Designing a helical binder for an L7Ae family ribosomal protein

A binder for this site has to cover greasy side chains that lie among charged and polar ones. The target, ribosomal protein L7Ae/L30e/S12e/Gadd45 from Eubacteriales, presents methionine, leucine and phenylalanine beside arginine, lysine and aspartate. Burying the first kind is generally favorable, while burying the second is costly unless a polar partner takes the place of water. Every structure and binding effect here comes from computation, not from measurement.

The target sequence is: MMENRIYQMIALCQKARQLVAGEFAAKQAVLEQEAKLVIIAEDASHNTKKLFNDKSGYRNISCKEWGTKEKLGSILGKEPRAVIAIVDENFAKKIDEMISKSQ

The starting design, a helical minibinder of 81 residues, is: EELKKFWREESFKLAEIFFSFYQEIIKPREKDEKRREELEELVVKLAKEAIKGEGLEGAEEFLSELTSEELKELKEFREKF

Predicted complex (target, then binder):
């Protein structure tokens, strides 16, 4: 129930053009300090999880492991995605809070 | 500053409800692609207004495009939130 609401908010965020999806795009958003929240799929590789937790942590960017590659891809109308980055502070805060409450 | 923050949070909740309603209830059964696009764009407009703290024009327009039956369904649907 909460899980579906989180996926819907992520989908809305994309339609408002306030996120980027995929490891390359998300990494660039983190390096450029544009990312406000990083979501790593729970089934992402160990190396992917380490990379994004480390890069985000160094920059004080919130980073959460949540969802699956398949579901993150499908709600965005894309192939499975291991990582997305939300670039709007308001969407990031809302989604981050929803994830925290679900965990 | 705090009033604006509060308003943005309430606007985001409304955007969440309207978008979920569109995706779960309206979109699966609405055959008119133009109506689907219009309703979706209005919820996206609401979300963008919420980001900027610029009012509720998208929400007003979205509600004005719903049928009486859809409005009743929305009122029930929102109880989940």
């Amino acid at each position: 129930m909460m899980e579906n609401r989180i996926y819907q908010m992520i989908a809305l965020c994309q339609k408002a053009r306030q996120l980027v999806a995929g490891e390359f795009a998300a990494k660039q958003a983190v390096l450029e300090q544009e990312a406000k929240l990083v979501i790593i799929a729970e089934d992402a590789s160990h190396n992917t999880k380490k990379l994004f937790n480390d890069k985000s942590g160094y920059r004080n960017i919130s980073c959460k492991e949540w969802g699956t590659k398949e579901k993150l891809g499908s709600i965005l109308g894309k192939e499975p995605r291991a990582v997305i980055a939300i670039v709007d502070e308001n969407f990031a805060k809302k989604i981050d809070e929803m994830i925290s409450k679900s965990q | 500053e705090e009033l604006k923050k509060f308003w943005r949070e309430e606007s985001f909740k409304l955007a969440e409800i309207f978008f979920s309603f569109y995706q779960e209830i309206i979109k699966p059964r609405e055959k008119d692609e133009k109506r689907r696009e219009e309703l979706e764009e209005l919820v996206v407009k609401l979300a963008k207004e919420a980001i900027k703290g610029e009012g509720l024009e998208g929400a007003e327009e979205f509600l004005s495009e719903l049928t009486s039956e859809e409005l009743k369904e929305l009122k029930e649907f929102r109880e989940k939130f």

On the binder's first helix, F12 lies against target M9, N90 and F91, F19 covers target Q8, A11, L12 and K15, and E16 pairs with target R5 and K94. On its second helix, E40 pairs with target K15, A47 meets target L12, and I51 rests against target D88 and F91. Each round makes several replacements in the running best, which begins as this design. Replacements always refer to binder residues.

Round 1 tries F19->Y, V43->W, K80->F and F81->I, and computed binding goes down sharply. Before the change, F19 covers the patch around target L12, V43 grazes that leucine, and K80 and F81 lie by target R5. The variant cannot be placed reliably on the target. A bulky tryptophan may crowd the interface, but any of the replacements could be responsible.

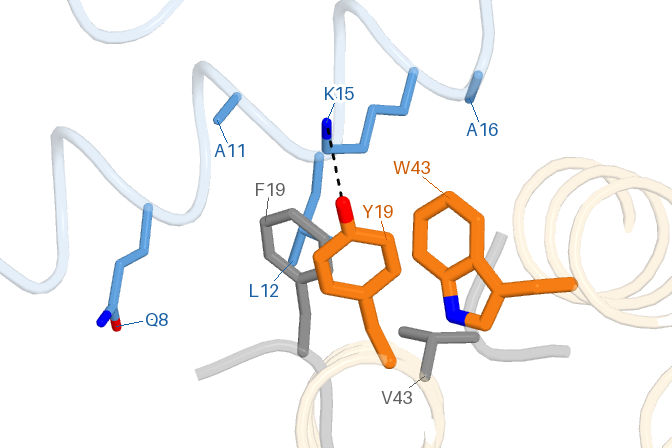
F19->Y and V43->W near target Q8, A11, L12, K15 and A16, with old side chains gray, new ones orange and target residues blue. Dashes in these pictures mark polar contacts in a single prediction; the text follows the consensus of the predictions, so the two can differ.

Round 2 combines F12->Y, S20->Y, E40->Q and A47->K for a large predicted loss, again with no trustworthy docked structure. Glutamine cannot keep the salt bridge from E40 to target K15, and lysine puts a charge where A47 meets the hydrophobic target L12. Both are plausible costs, though they cannot be separated from the new tyrosines near target F91 and Q8.

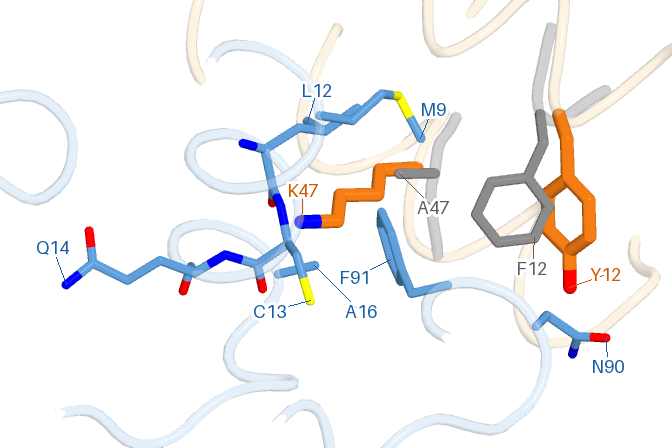
F12->Y and A47->K, laid onto the earlier design's pose, near target M9, L12, N90 and F91.

Round 3, with F12->M and V44->Y, comes out far behind in the prediction. The binding mode becomes uncertain, so only the old contacts guide us. Methionine lacks the flat ring that F12 sets against target F91, and tyrosine may be too large for the space V44 occupies beside target K15 and A16.

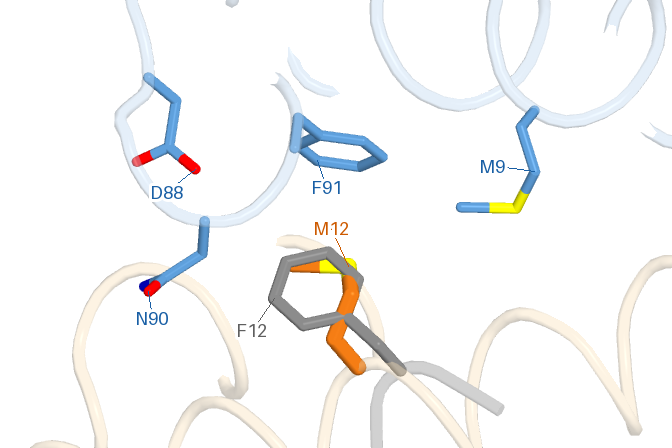
F12->M beside target M9, D88, N90 and F91.

In round 4, F19->Y and K48->R make computed binding go up. R48 keeps the lysine's contact with target A16 and adds a hydrogen bond to the backbone of target K15, a job that suits arginine's broad, donor-rich tip. Y19 retains target Q8 and L12 but gives up A11 and K15, and binder E24 loses its hydrogen bond to target N4. The new backbone bond is a likely source of the gain, although neither replacement is tested alone. Both are carried forward.

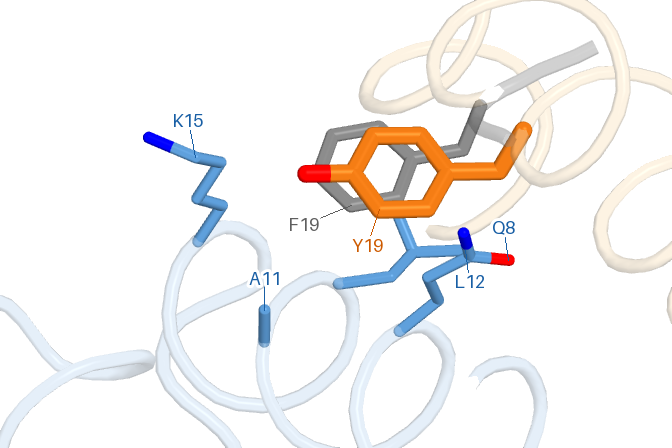
F19->Y beside target Q8, A11, L12 and K15.

Round 5 makes E16->S and K80->E, and the prediction is essentially unchanged. Serine still touches target M9 but loses the salt bridge to target K94. At position 80, a positive charge near target R5 disappears, and the glutamate finds no lasting partner. Either the effects cancel or both are small. The running best stays as it is.

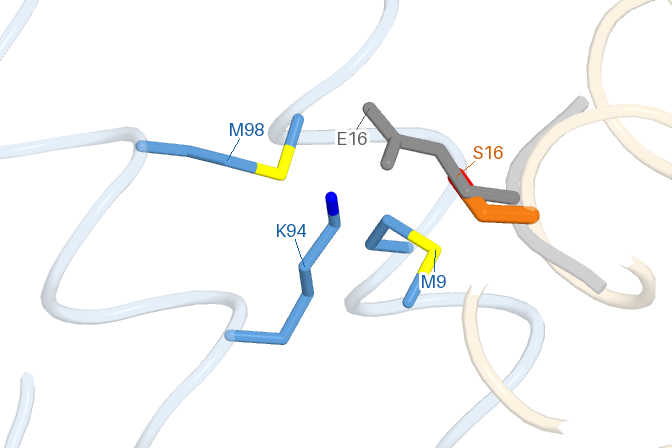
E16->S near target M9, K94 and M98.

Round 6 brings E16->S, Q23->N, I51->R and E57->K, and the result is a predicted loss. R51 gains a hydrogen bond to target Q18 and a salt bridge to target D88, but abandons the isoleucine's contact with target F91. S16 only brushes target M9 and K94, N23 keeps the contact with target Q8, and position 57 stays off the interface. The new polar bonds apparently fail to repay what is given up.

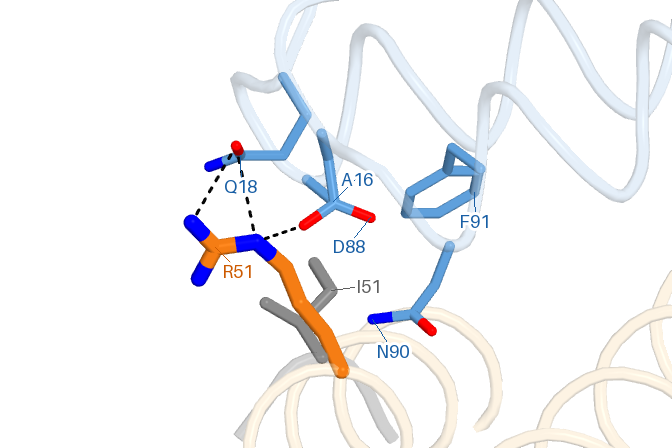
I51->R among target A16, Q18, D88, N90 and F91.

With R48->K and F77->S, round 7 comes out behind in the prediction. The restored lysine touches target A16 but lacks the hydrogen bond to the backbone of target K15, which supports the reading of round 4. However, serine at 77 also removes a faint contact with target R5 and a large hydrophobic group that may steady the binder's fold.

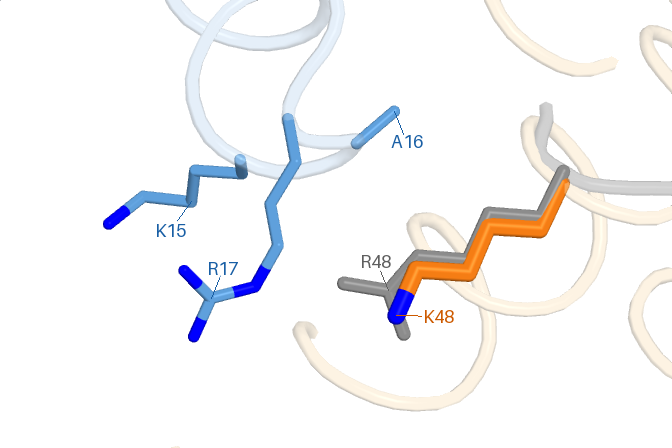
R48->K beside target K15, A16 and R17.

Round 8 tests F12->V, E16->D, A47->E and K80->Y. The predicted loss is large, and no dependable complex emerges. Valine offers target N90 and F91 much less surface than phenylalanine, aspartate has a shorter reach toward target K94, and glutamate at 47 would face target L12 with a charge. Any of these, or the tyrosine near target R5, may contribute.

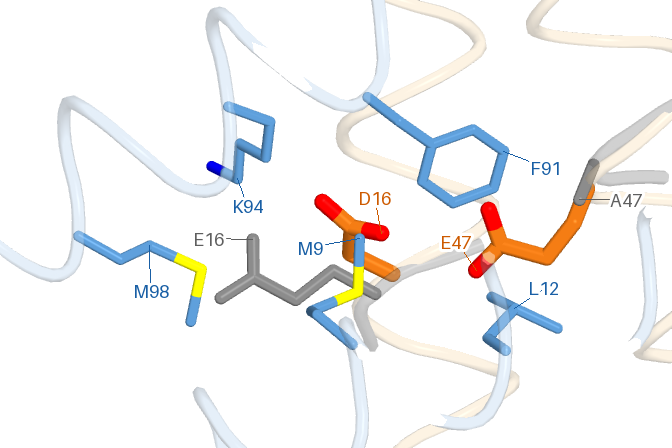
E16->D and A47->E, laid onto the earlier design's pose, near target M9, L12, F91 and K94.

Computed binding goes down steeply in round 9, which makes Y19->V and Q23->E. In the running best, both binder residues lie against target Q8, and the tyrosine also covers target L12. The variant has no reliable placement. A short, branched valine probably cannot span that patch and is less at home in a helix, though the new charge at 23 may also matter.

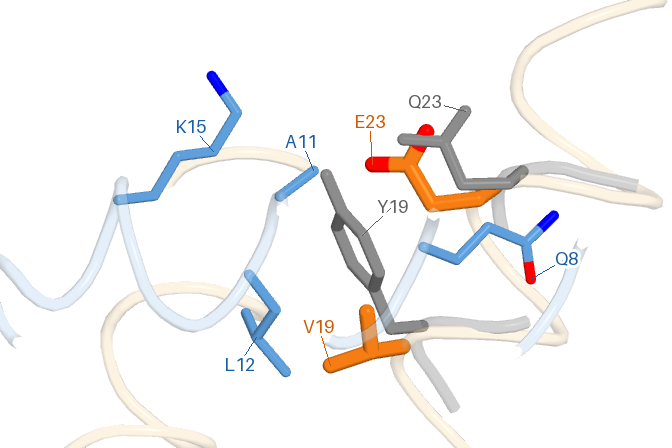
Y19->V and Q23->E, laid onto the earlier design's pose, near target Q8, A11, L12 and K15.

Round 10 takes just E16->S and I51->R and comes out far behind in the prediction. R51 again pairs with target D88 and leaves target F91, now without the hydrogen bond to target Q18, while S16 loses the bridge to target K94. Since E16->S is tolerated alongside K80->E in round 5, suspicion falls mainly on the arginine. Hydrophobic contact with target F91 seems worth more here than a salt bridge.

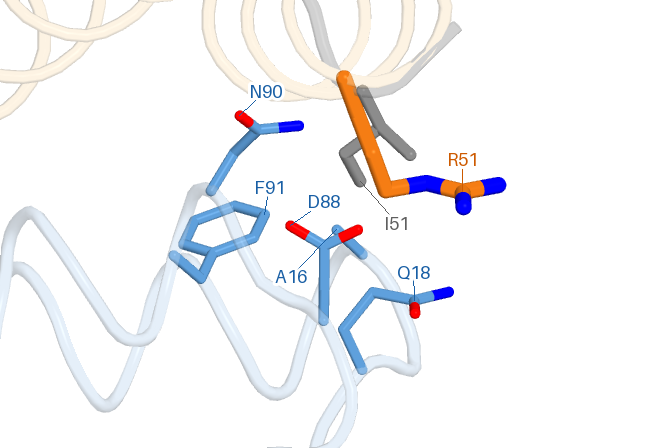
I51->R with target A16, Q18, D88, N90 and F91 around it.

Round 11 introduces S20->L and V43->I, giving a large predicted gain. Position 20 trades a hydrogen bond to target Q8 for contact with target R5, whose long carbon chain can accept a hydrophobic neighbor. I43 makes no persistent target contact, whereas valine grazes target L12. Elsewhere, binder F12 picks up target K94 and binder F81 draws back from target R5. The contacts point to the leucine, which also favors a helix more than serine does, but the isoleucine could help indirectly. Both join the running best.

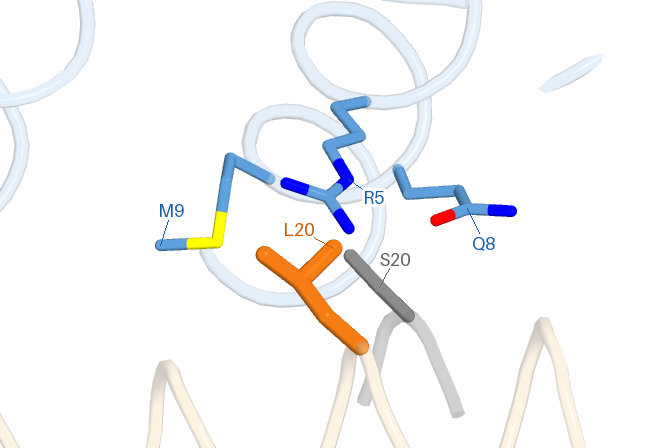
S20->L beside target R5, Q8 and M9.

In round 12, K13->S and R78->M leave computed binding about level. Neither position holds a contact with the target before or after, so a neutral result is unsurprising. The replacements are not kept.

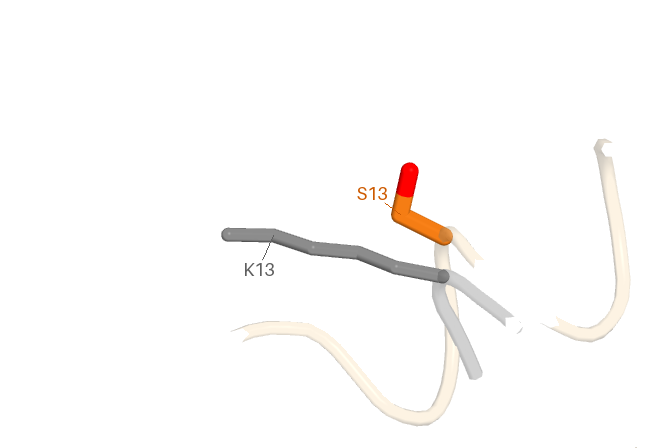
K13->S, with no target residue close enough to be drawn.

Round 13 applies E9->F, F12->H, E16->A and F81->P, and computed binding goes down. H12 stays against target N90 and F91 and forms hydrogen bonds to target D88 and N90, but loses target K94. A16 in the binder keeps target M9 and also loses K94, salt bridge included. Positions 9 and 81 have little contact either way. Even with added contacts from binder E24 to target R5 and binder A47 to target F91, a polar ring and an unpaired lysine may make a poor exchange.

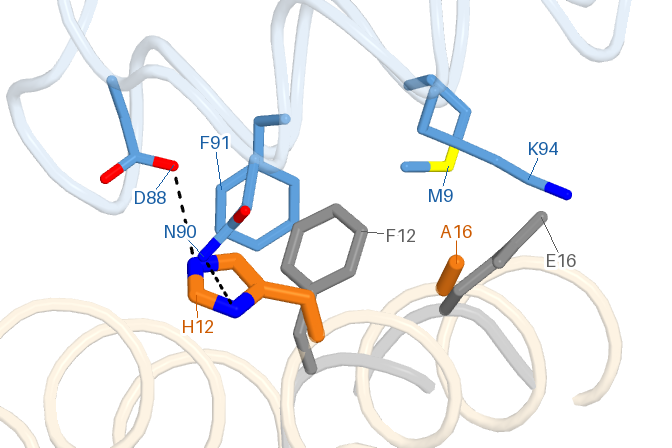
F12->H and E16->A near target M9, D88, N90, F91 and K94.

A large predicted loss follows F12->S and A47->F in round 14, with no credible docking to inspect. One might imagine the new ring at 47 making up for the one removed at 12. More likely, serine leaves target F91 poorly covered, phenylalanine crowds target L12, or both happen together.

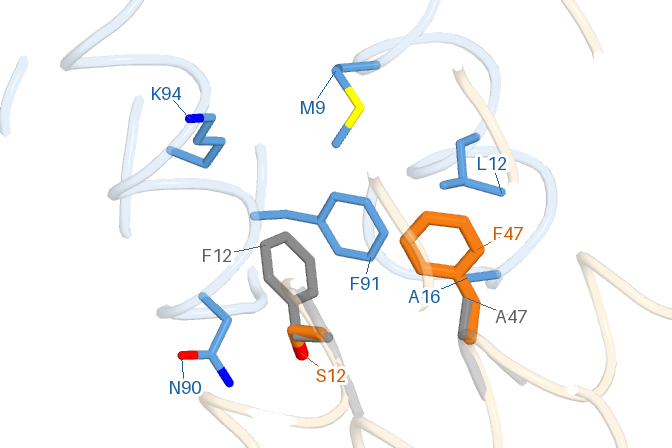
A47->F and F12->S, laid onto the earlier design's pose, near target M9, L12, N90 and F91.

Round 15, carrying F12->L and E40->M, falls far behind in the prediction. The binder's new leucine reaches target N90 and F91 but not K94. Methionine still lies along target K15 but cannot form a salt bridge. Binder Y19 gains a hydrogen bond to target Q8, which does not rescue the variant. Simply keeping hydrophobic contact at these positions appears insufficient.

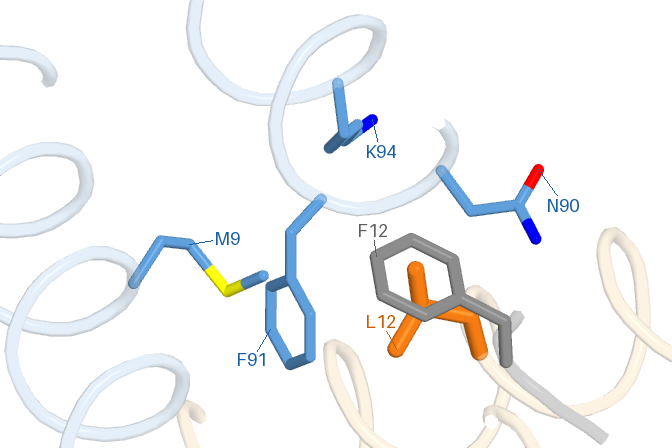
F12->L beside target M9, N90, F91 and K94.

Round 16 makes E24->S and E40->Y, and computed binding goes down by a wide margin. S24 hardly reaches target R5, with which the glutamate pairs in the running best, and Y40 touches target K15 without balancing its charge. A new hydrogen bond from binder Y19 to the backbone of target Q8 does not compensate. The lost charge pairing is the natural explanation, though its division between the positions is unknown.

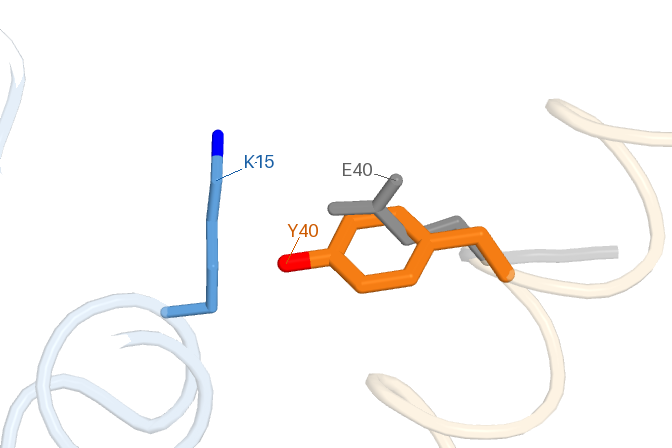
E40->Y beside target K15.

Round 17 tries E2->K, W7->M, L42->I and S68->E, and it comes out ahead in the prediction. None of these positions has a stable target contact before or after. Binder E24 now rests more closely against target R5, but the contacts do not really explain the gain, which may arise within the binder's own fold. All of these replacements are kept.

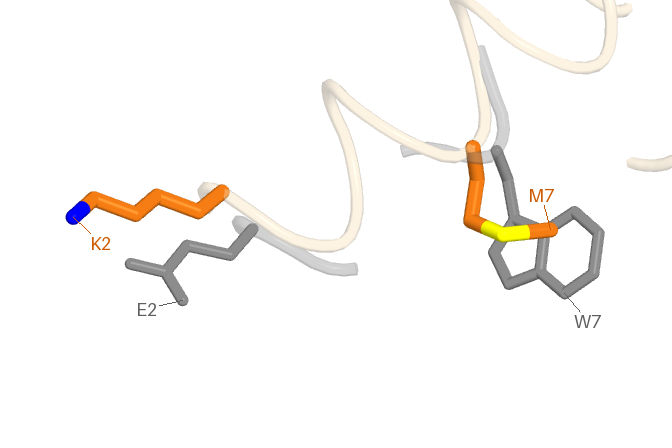
E2->K and W7->M, with no target residue near enough to be drawn.

The design from round 17 is the overall best. It carries E2->K, W7->M, F19->Y, S20->L, L42->I, V43->I, K48->R and S68->E, has a confidently modelled interface, and is far ahead of the start in predicted binding.

Its sequence is: EKLKKFMREESFKLAEIFYLFYQEIIKPREKDEKRREELEEIIVKLAREAIKGEGLEGAEEFLSELTEEELKELKEFREKF

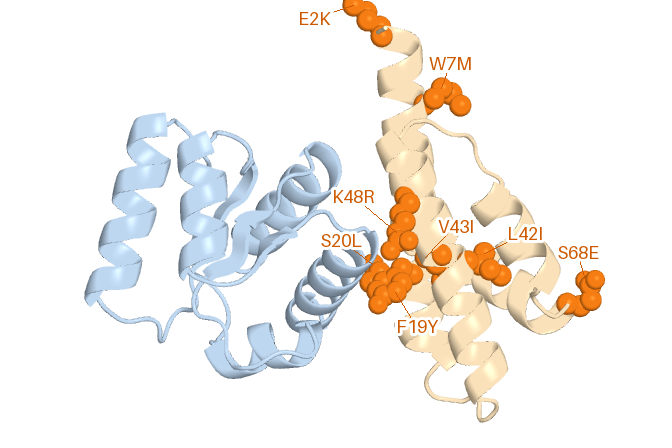
The whole final complex, with the target pale blue, the binder pale orange and side chains that differ from the start as orange spheres.

The predictions favor a binder whose first two helices cover the target's hydrophobic residues and pair with the surrounding positive charges. For the hydrophobic part, they favor phenylalanine at binder position 12 and isoleucine at 51 against target F91, an aromatic ring at 19 across target Q8 and L12, and leucine at 20 against target R5 and M9. Compact residues suit 44 and 47, with valine beside target K15 and alanine against target L12.

For the polar part, they favor glutamates at binder positions 40 and 24 for target K15 and R5, glutamine at 23 beside target Q8, and arginine at 48 to reach the backbone of target K15. Glutamate at 16 pairs with target K94, though it looks more dispensable.

The changes to avoid are replacing F12, shrinking the ring at 19, removing the charge at 40, putting bulk or charge at 47, and trading the hydrophobic contact at 51 for a salt bridge. Because replacements always come in groups, each of these preferences is an inference from the pattern of predictions.